A minibinder against RuvC, one candidate at a time

The binder covers a largely helical surface in the C-terminal part of the bacterial crossover junction endodeoxyribonuclease RuvC, where nonpolar side chains lie among basic residues and short loops. RuvC is the enzyme that cuts Holliday junctions.

Target sequence: MRILGIDPGCVVTGYGIIEESRGKLQHVDNGGIFPNAKAPFSDRICFIHEQIENLLKKFSPDVLALENIFVAKNVQSTLKLGHARGAVMVAAGRAKIEIFEYTALQVKQSVTGYGHAGKEQIQKMIQALLRLPGTAFADASDALAVAVCHSHSYRLQQKVKAG

Starting binder, 83 residues: MSKKRRKYVEFLIFMHKVKIRLAAEVAFYMIDNGVDDIDEIADALEAILDADPEELLKAFEKEKGVDDKLKEEYKKYLKKYKQ

Structure prediction before any mutation:
């Protein structure tokens, strides 16, 4: 099963792609989507949407795992983040790819066993779980963590069904 | 779902959380003690994550080097889900 993990953002939307087979995880790719900060907001959202469409065509993932937004003190930033999420969701919906959503708490617990895990702890666990080389892209670790979270949730579902 | 099956499902969910936390502690312990071969760390994590829950439980109960806070958390989960 190939999983596209997305950490949505208006400045940078992170993506990570993993493959899960019989409980083993393999890194496929990761990176960031960087809309032009000087462009109108609608153009930035359109760019995010187009880049997600390109990822869906290039990698043909079976599912998209999406992180829920932390509700920040800044209402306008939270709303803009919601629009970025919407662009991702529309791209997946048009491609008929199922979307699964996870909170930051769920992702942290799934990767480290701790809901309060720090960023460095998440990065180290992702590096180990995916066997990333020492030149691995730590910047995309949050998106990879969302994908890993889904793989763990899916594997647990399979054990429940088999039991 | 029967009461026995619900308890078994809850046990599997709990053991998955224990496995992830134990895997994280093992990984950080190996890193802190100078292990830089990422494949060696990953092999250890896979062994923990793939272990049979009941066999892992037996090994965990025998291990004296396990953190006391983790043991307490484990006992609390067992007490909650055995009732």
């Amino acid at each position: 099963m190939r999983i596209l993990g997305i950490d949505p953002g208006c400045v940078v939307t992170g993506y990570g792609i993993i493959e899960e087979s019989r409980g083993k995880l393999q890194h496929v790719d990761n990176g960031g989507i960087f809309p032009n900060a000087k462009a109108p907001f609608s153009d930035r959202i359109c760019f995010i949407h187009e880049q997600i469409e390109n990822l869906l065509k290039k990698f043909s993932p079976d599912v998209l795992a999406l992180e829920n937004i932390f509700v920040a003190k800044n209402v306008q930033s939270t709303l803009k983040l919601g629009h970025a999420r919407g662009a991702v969701m529309v791209a997946a919906g048009r491609a008929k790819i199922e979307i699964f959503e996870y909170t930051a708490l769920q992702v942290k617990q799934s990767v480290t066993g701790y809901g309060h895990a720090g960023k460095e702890q998440i990065q180290k666990m992702i590096q180990a779980l995916l066997r990333l080389p020492g030149t691995a892209f730590a910047d995309a670790s949050d998106a990879l963590a969302v994908a890993v979270c889904h793989s763990h949730s899916y594997r647990l579902q399979q054990k429940v069904k088999a039991g | 779902m029967s009461k026995k099956r619900r308890k078994y499902v809850e046990f599997l969910i709990f053991m998955h959380k224990v496995k992830i936390r134990l895997a994280a502690e093992v990984a950080f312990y190996m890193i802190d003690n100078g292990v830089d071969d990422i494949d060696e760390i990953a092999d250890a994590l896979e062994a923990i994550l793939d272990a049979d829950p009941e066999e892992l439980l037996k090994a965990f109960e025998k291990e004296k080097g396990v953190d006391d806070k983790l043991k307490e958390e484990y006992k609390k989960y067992l007490k909650k889900y055995k009732q």

Nothing here is tested at the bench: structures and binding effects alike are computed. Every mutation is in the binder, and each candidate is built on the running best and compared with it.

What does p.Arg21Phe do?

Result: Predicted affinity decreases. Arg21, in the binder's first helix, lies against target Tyr114 and hydrogen-bonds to it. With phenylalanine, the model cannot place the binder reliably. The ring has no hydrogen-bond donor, which may explain the loss.

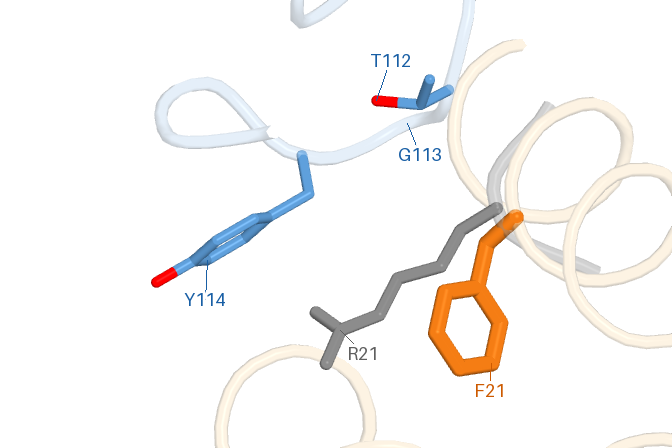
The p.Arg21Phe site near target Thr112, Gly113 and Tyr114, with the old side chain gray, the new one orange and target residues blue. Here and below, any dashes link polar atoms that lie close in one sampled model; the text follows the consensus of the predictions, so the two can differ.

How does p.Arg5Phe + p.Ala24Gln + p.Asp43Asn fare?

Result: It is far inferior by the score, and its pose is uncertain. Originally, Arg5 hydrogen-bonds to the backbone of target Val160, Ala24 fits against target Thr112 and Met125, and Asp43 forms a salt bridge with target Arg131. A lost bond, crowding or a lost charge could each contribute.

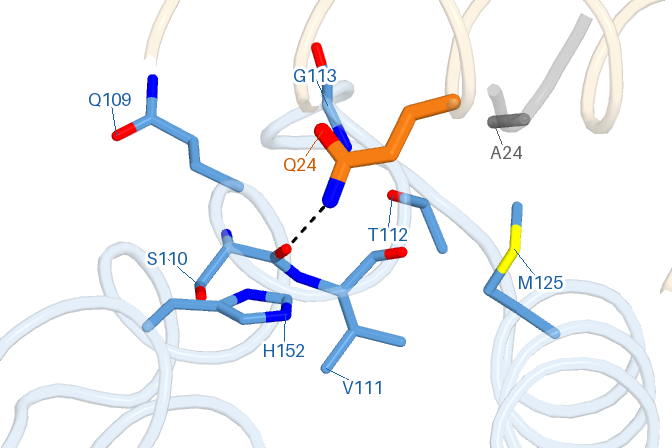
The p.Ala24Gln site with target Thr112, Met125 and their neighbors.

What about p.Arg5Lys?

Result: Predicted affinity is essentially unchanged. The first-helix arginine's hydrogen bond to the target Val160 backbone gives way to a glancing contact with target Gly163. That bond appears dispensable, at least while the positive charge stays.

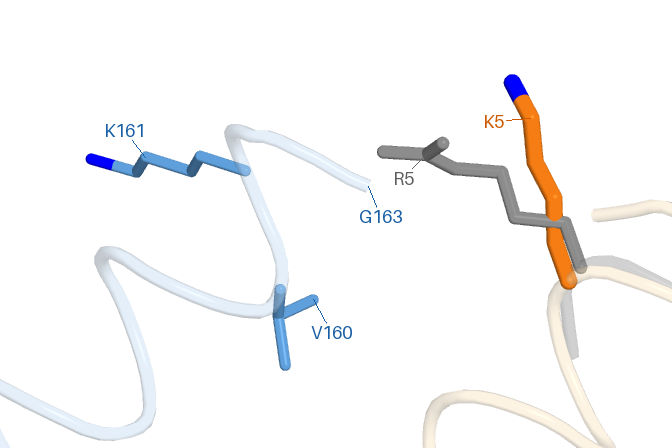
The p.Arg5Lys site beside target Val160, Lys161 and Gly163.

What follows from p.Phe28Ser?

Result: The mutation is expected to hurt. Phe28, late in the first helix, rests on target Gln121, Lys124 and Met125. Serine is probably too small and polar to cover that patch, and no reliable pose emerges.

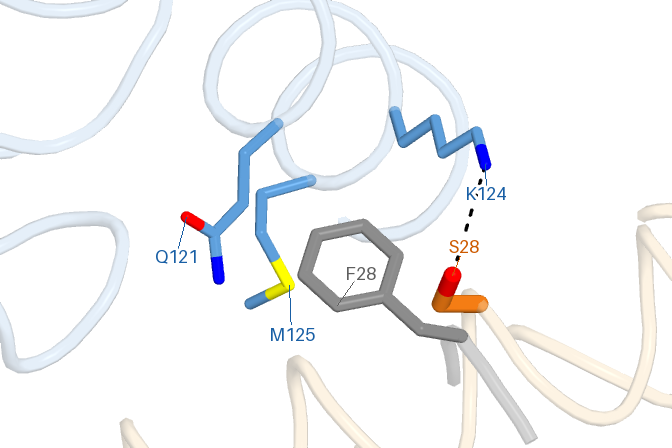
The p.Phe28Ser site facing target Gln121, Lys124 and Met125.

Does p.Asp39Glu make a difference?

Result: The candidate is about level by the score. Glutamate keeps this second-helix position's salt bridge to target Arg131 but loses its backbone hydrogen bond to that residue. Binder Arg5 also loses its bond to target Val160. Keeping the charge seems to be enough here.

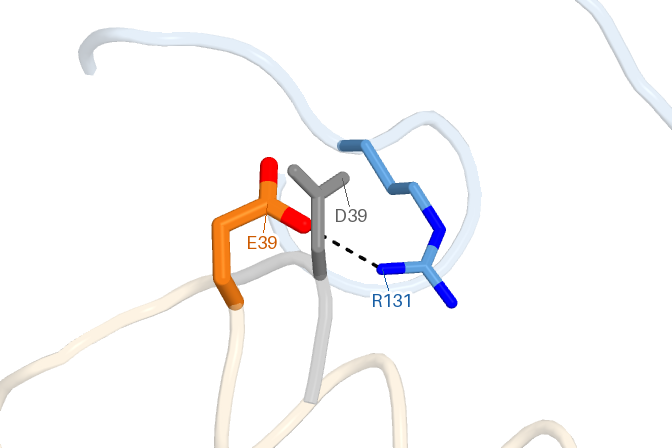
The p.Asp39Glu site next to target Arg131.

And p.Phe28Glu?

Result: Predicted affinity falls, and the binder's placement becomes uncertain. Glutamate might in principle pair with target Lys124, but it gives up the ring that covers this residue and target Gln121 and Met125. Together with the serine result, this suggests a need for nonpolar bulk.

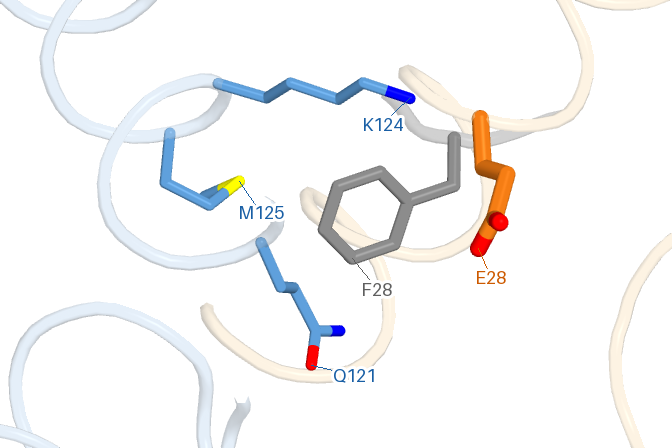
The p.Phe28Glu site with target Gln121, Lys124 and Met125.

What happens with p.Glu25Gln + p.Ala42Gly?

Result: The pair is expected to be neutral. Binder position 25 goes from hydrogen-bonding with target Tyr114 to just brushing it. Gly42 trades alanine's packing against target Arg131 for a backbone hydrogen bond, and binder Glu46 gains contact with target Lys24. The gains and losses may cancel. The starting design remains the running best.

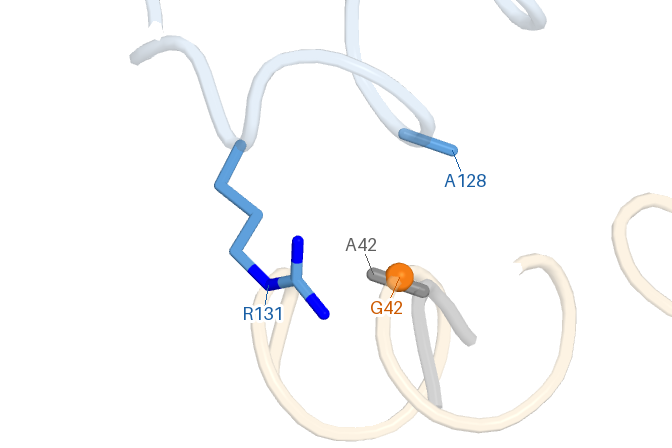
The p.Ala42Gly site near target Ala128 and Arg131.

Where does p.Ile20Tyr + p.Ala24Ser lead?

Result: Predicted affinity increases, and this becomes the running best. In the first helix, Ile20 touches target Val111 and Thr112, whereas Tyr20 keeps Val111, reaches Leu129 and His152, and hydrogen-bonds to the histidine. Ser24 retains alanine's contacts with target Thr112 and Met125. Binder His16 gains a bond to the target Ser110 backbone, while binder Leu45 loses contact with target Ala128 and Leu129. Tyrosine's reach and hydroxyl are a plausible explanation, but neither mutation is tested alone.

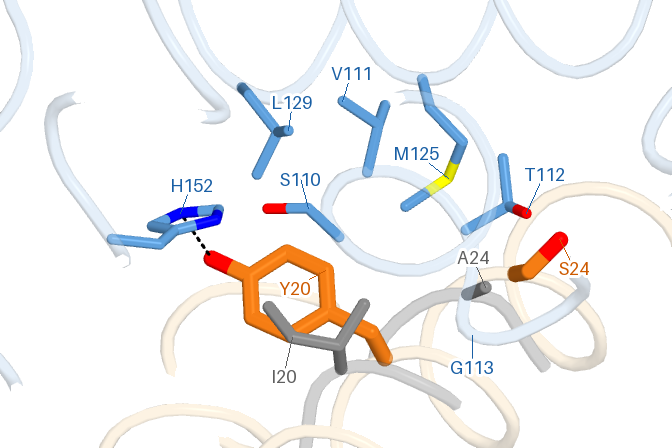
The p.Ile20Tyr + p.Ala24Ser sites among target Val111, Thr112, Met125, Leu129 and His152.

What comes of p.Tyr77Glu?

Result: It is superior by the score and is carried forward. Position 77 lies in the binder's fourth helix, and neither side chain makes lasting contact with RuvC. The contacts do not explain the gain, though an effect on the binder's fold or net charge is possible.

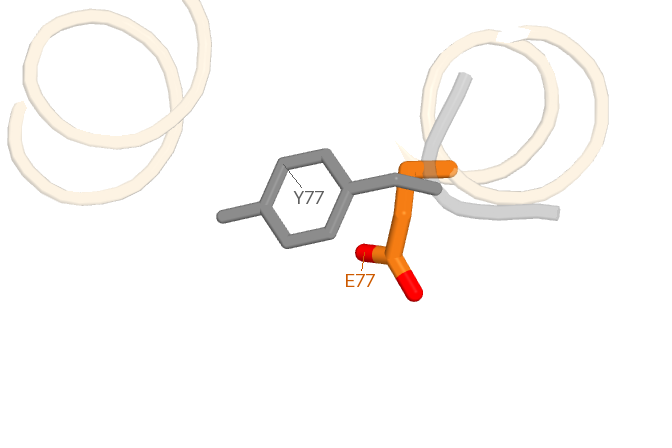
The p.Tyr77Glu site, with no target residue near enough to draw.

How does p.Val9Ile compare?

Result: Predicted affinity holds steady, so the running best stays. Both side chains lean on target Val160 from the first helix, and binder Arg5 now also rests against it. This nonpolar contact apparently tolerates an extra carbon without benefiting from it.

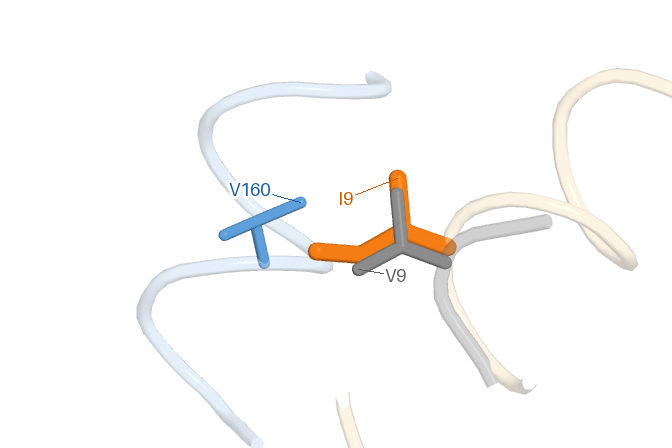
The p.Val9Ile site against target Val160.

What is the effect of p.Glu25Leu + p.Asp43Tyr?

Result: The pair is expected to hurt badly. Leu25 cannot make glutamate's hydrogen bond to target Tyr114, and Tyr43 only grazes target Arg131 where aspartate forms a salt bridge. Binder Arg21 swaps a bond to the target Gly113 backbone for a main-chain bond with Thr112, and binder Phe28 shifts from target Lys124 toward Met125. The lost polar pairings probably matter, in unknown proportions.

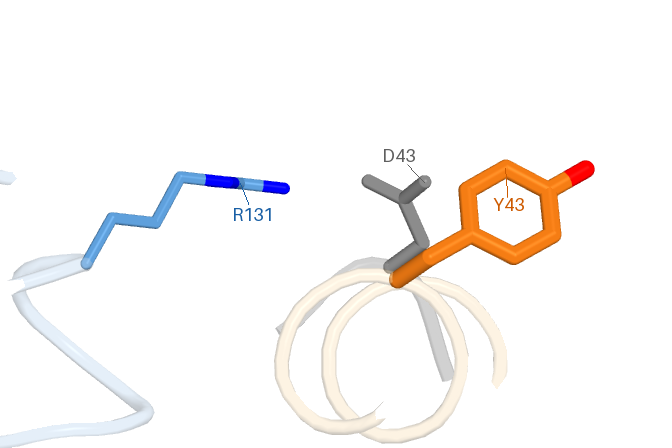
The p.Asp43Tyr site beside target Arg131.

What about p.Arg21Met + p.Glu25Gln + p.Leu49Met?

Result: Predicted affinity drops sharply. Met21 still lies against target Gly113 and Tyr114 but lacks arginine's hydrogen bond to the Gly113 backbone. Gln25 loses target Tyr114, and Met49 loses leucine's faint touch on target Leu129. Contacts also shift elsewhere, with binder Leu12 leaving target Leu156 and Lys159. Since Gln25 is tolerated earlier and phenylalanine at 21 is not, losing Arg21 is the likeliest cause.

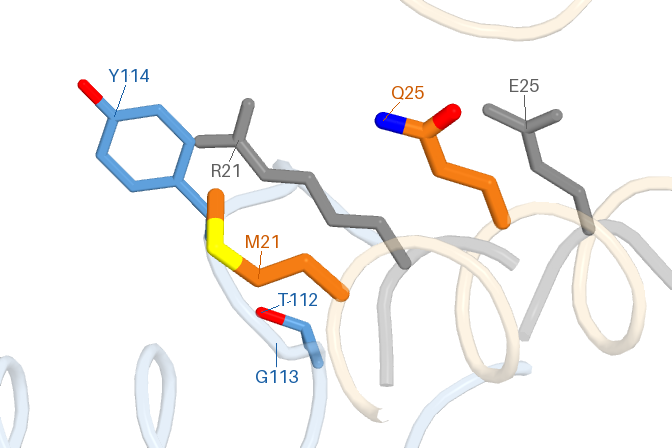
The p.Arg21Met + p.Glu25Gln sites along target Thr112, Gly113 and Tyr114.

How does p.Ala23Ser + p.Glu25Gln + p.Asp50Asn turn out?

Result: The trio is expected to help and becomes the running best. Ser23, like alanine, only skims target Met125, and Gln25 keeps the hydrogen bond to target Tyr114. In the second helix, Asp50's salt bridge to target Lys24 gives way to Asn50 nestling against target Gly23 and hydrogen-bonding to its backbone and to target Arg155. Binder Tyr8 gains target Gly163, Leu12 moves from target Leu156 to Val160, and His16 leaves target Ser110 and His152 for Leu156. An amide can both donate and accept hydrogen bonds, which may suit position 50, but the credit cannot be divided.

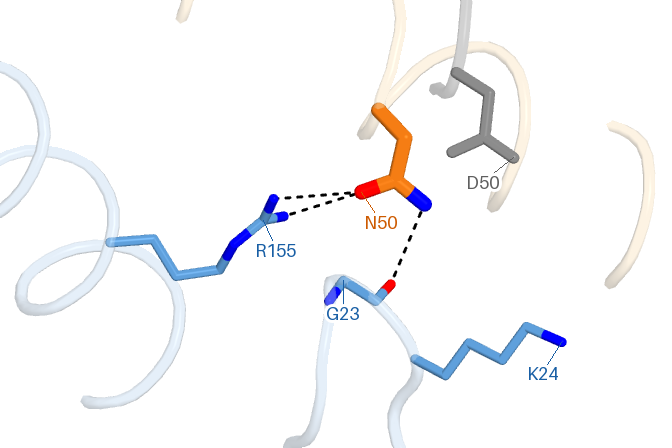
The p.Asp50Asn site with target Gly23, Lys24 and Arg155.

What does p.Leu12Met + p.Ser24Trp + p.Ile38Val bring?

Result: It is much inferior by the score, with no dependable pose. In the running best, Leu12 contacts target Lys159 and Val160, and Ile38 contacts target Gln127, Ala128 and Arg131. Ser24 sits against target Thr112 and Met125, bonding to the Thr112 backbone. Tryptophan probably overfills that space, although the two milder swaps may contribute.

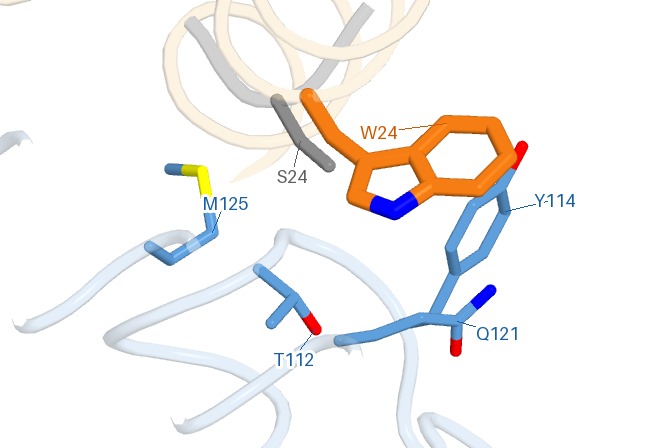
The p.Ser24Trp site among target Thr112, Tyr114, Gln121 and Met125.

And p.Ala27Asn + p.Ala42Gly?

Result: A large decrease in affinity is predicted. Asn27 presses on target Met125, which alanine hardly reaches. Gly42 again replaces packing with a backbone bond to target Arg131, and binder Asp39 loses its salt bridge there. Gly42 is tolerated earlier in another background, so suspicion falls tentatively on placing a polar amide against methionine.

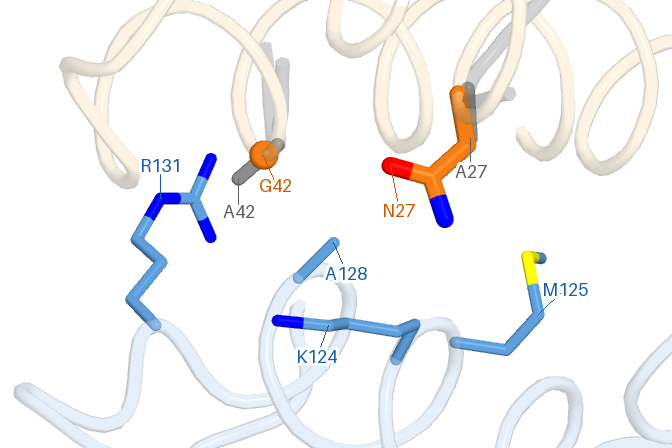
The p.Ala27Asn + p.Ala42Gly sites near target Lys124, Met125, Ala128 and Arg131.

What happens with p.Leu45Phe + p.Leu49Phe + p.Asn50Tyr?

Result: These mutations are expected to hurt greatly, and the model finds no convincing placement. In the running best's second helix, Leu45 meets target Ala128 and Leu129, Leu49 lightly touches target Leu129 and His152, and Asn50 bonds to target Gly23 and Arg155. The rings may crowd this face, and the amide is lost too.

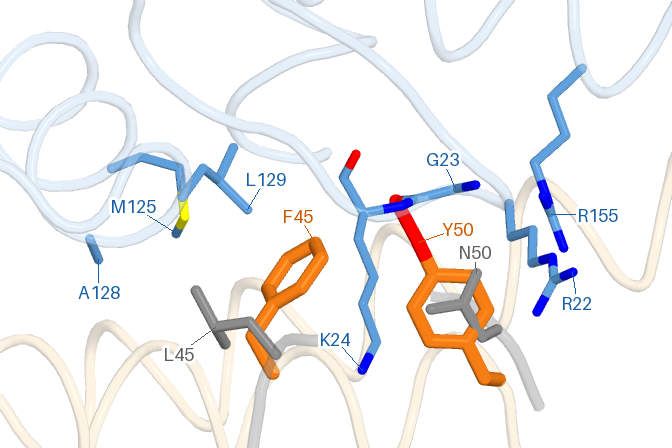
The p.Leu45Phe and p.Asn50Tyr sites with target Gly23, Lys24, Ala128, Leu129 and Arg155.

How does p.Tyr8Arg + p.Leu12Ala fare?

Result: Predicted affinity decreases steeply. Arg8 replaces tyrosine's packing against target Gly163 with a hydrogen bond to its backbone. Ala12 gives up leucine's hold on target Lys159 and Val160 and scarcely reaches Leu156. Binder Arg5 and Glu46 lose contacts, while His16, Tyr20 and Ile31 gain some. Reduced nonpolar coverage of the target's last helix may be responsible.

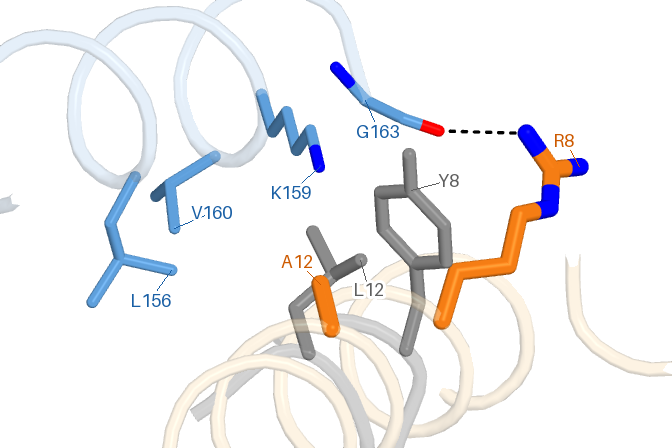
The p.Tyr8Arg + p.Leu12Ala sites beside target Leu156, Lys159, Val160 and Gly163.

What comes of p.Ser24Pro + p.Gln25Leu + p.Ala42Ser?

Result: The candidate is far inferior by the score. Pro24 still touches target Thr112 and Met125 but loses serine's hydrogen bond, and Leu25 loses target Tyr114. Ser42 stays against target Arg131 and adds a bond to the target Ala128 backbone. Binder Arg21 lets go of target Gly113, and Tyr20 of target Ser110. Proline may distort the first helix, though the mutations are not separated.

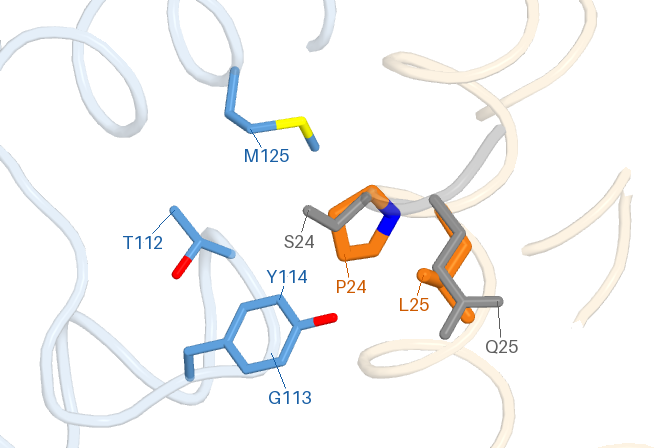
The p.Ser24Pro + p.Gln25Leu sites by target Thr112, Gly113, Tyr114 and Met125.

The best design overall carries p.Ile20Tyr + p.Ala23Ser + p.Ala24Ser + p.Glu25Gln + p.Asp50Asn + p.Tyr77Glu. It is far superior to the start by the score, and its interface is modelled with confidence.

Final binder: MSKKRRKYVEFLIFMHKVKYRLSSQVAFYMIDNGVDDIDEIADALEAILNADPEELLKAFEKEKGVDDKLKEEYKKELKKYKQ

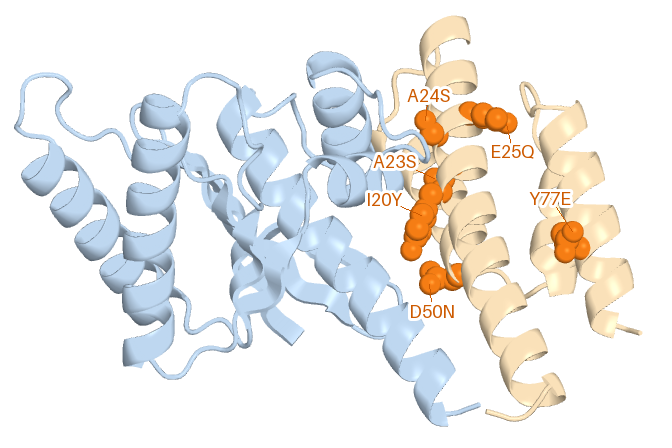
The whole final complex, with the target pale blue, the binder pale orange and side chains that differ from the start as orange spheres.

What does this target want from a binder?

The predictions most clearly favor keeping Arg21 at the target's Gly113–Tyr114 loop and a large nonpolar group, Phe28, over target Gln121, Lys124 and Met125. On evidence from combined mutations, they also favor Tyr20 toward target His152, a small residue at 24 against target Thr112, and a hydrogen-bonding glutamine or glutamate at 25. Leu12 and valine or isoleucine at 9 cover target Val160.

On the second helix, the favored design surrounds target Arg131 with acids at 39, 43 and 46, keeps aliphatic Ile38 and Leu45 against target Ala128, and offers Asn50 to target Gly23 and Arg155. Away from the interface, glutamate is preferred to tyrosine at 77 for reasons that remain unclear.

The predictions argue against replacing Arg21 with a nonpolar residue or Phe28 with a polar one. Less certainly, they disfavor bulk or proline at 24, leucine at 25, asparagine at 27, alanine at 12, loss of the charge at 43, and aromatic rings at 45, 49 and 50 together.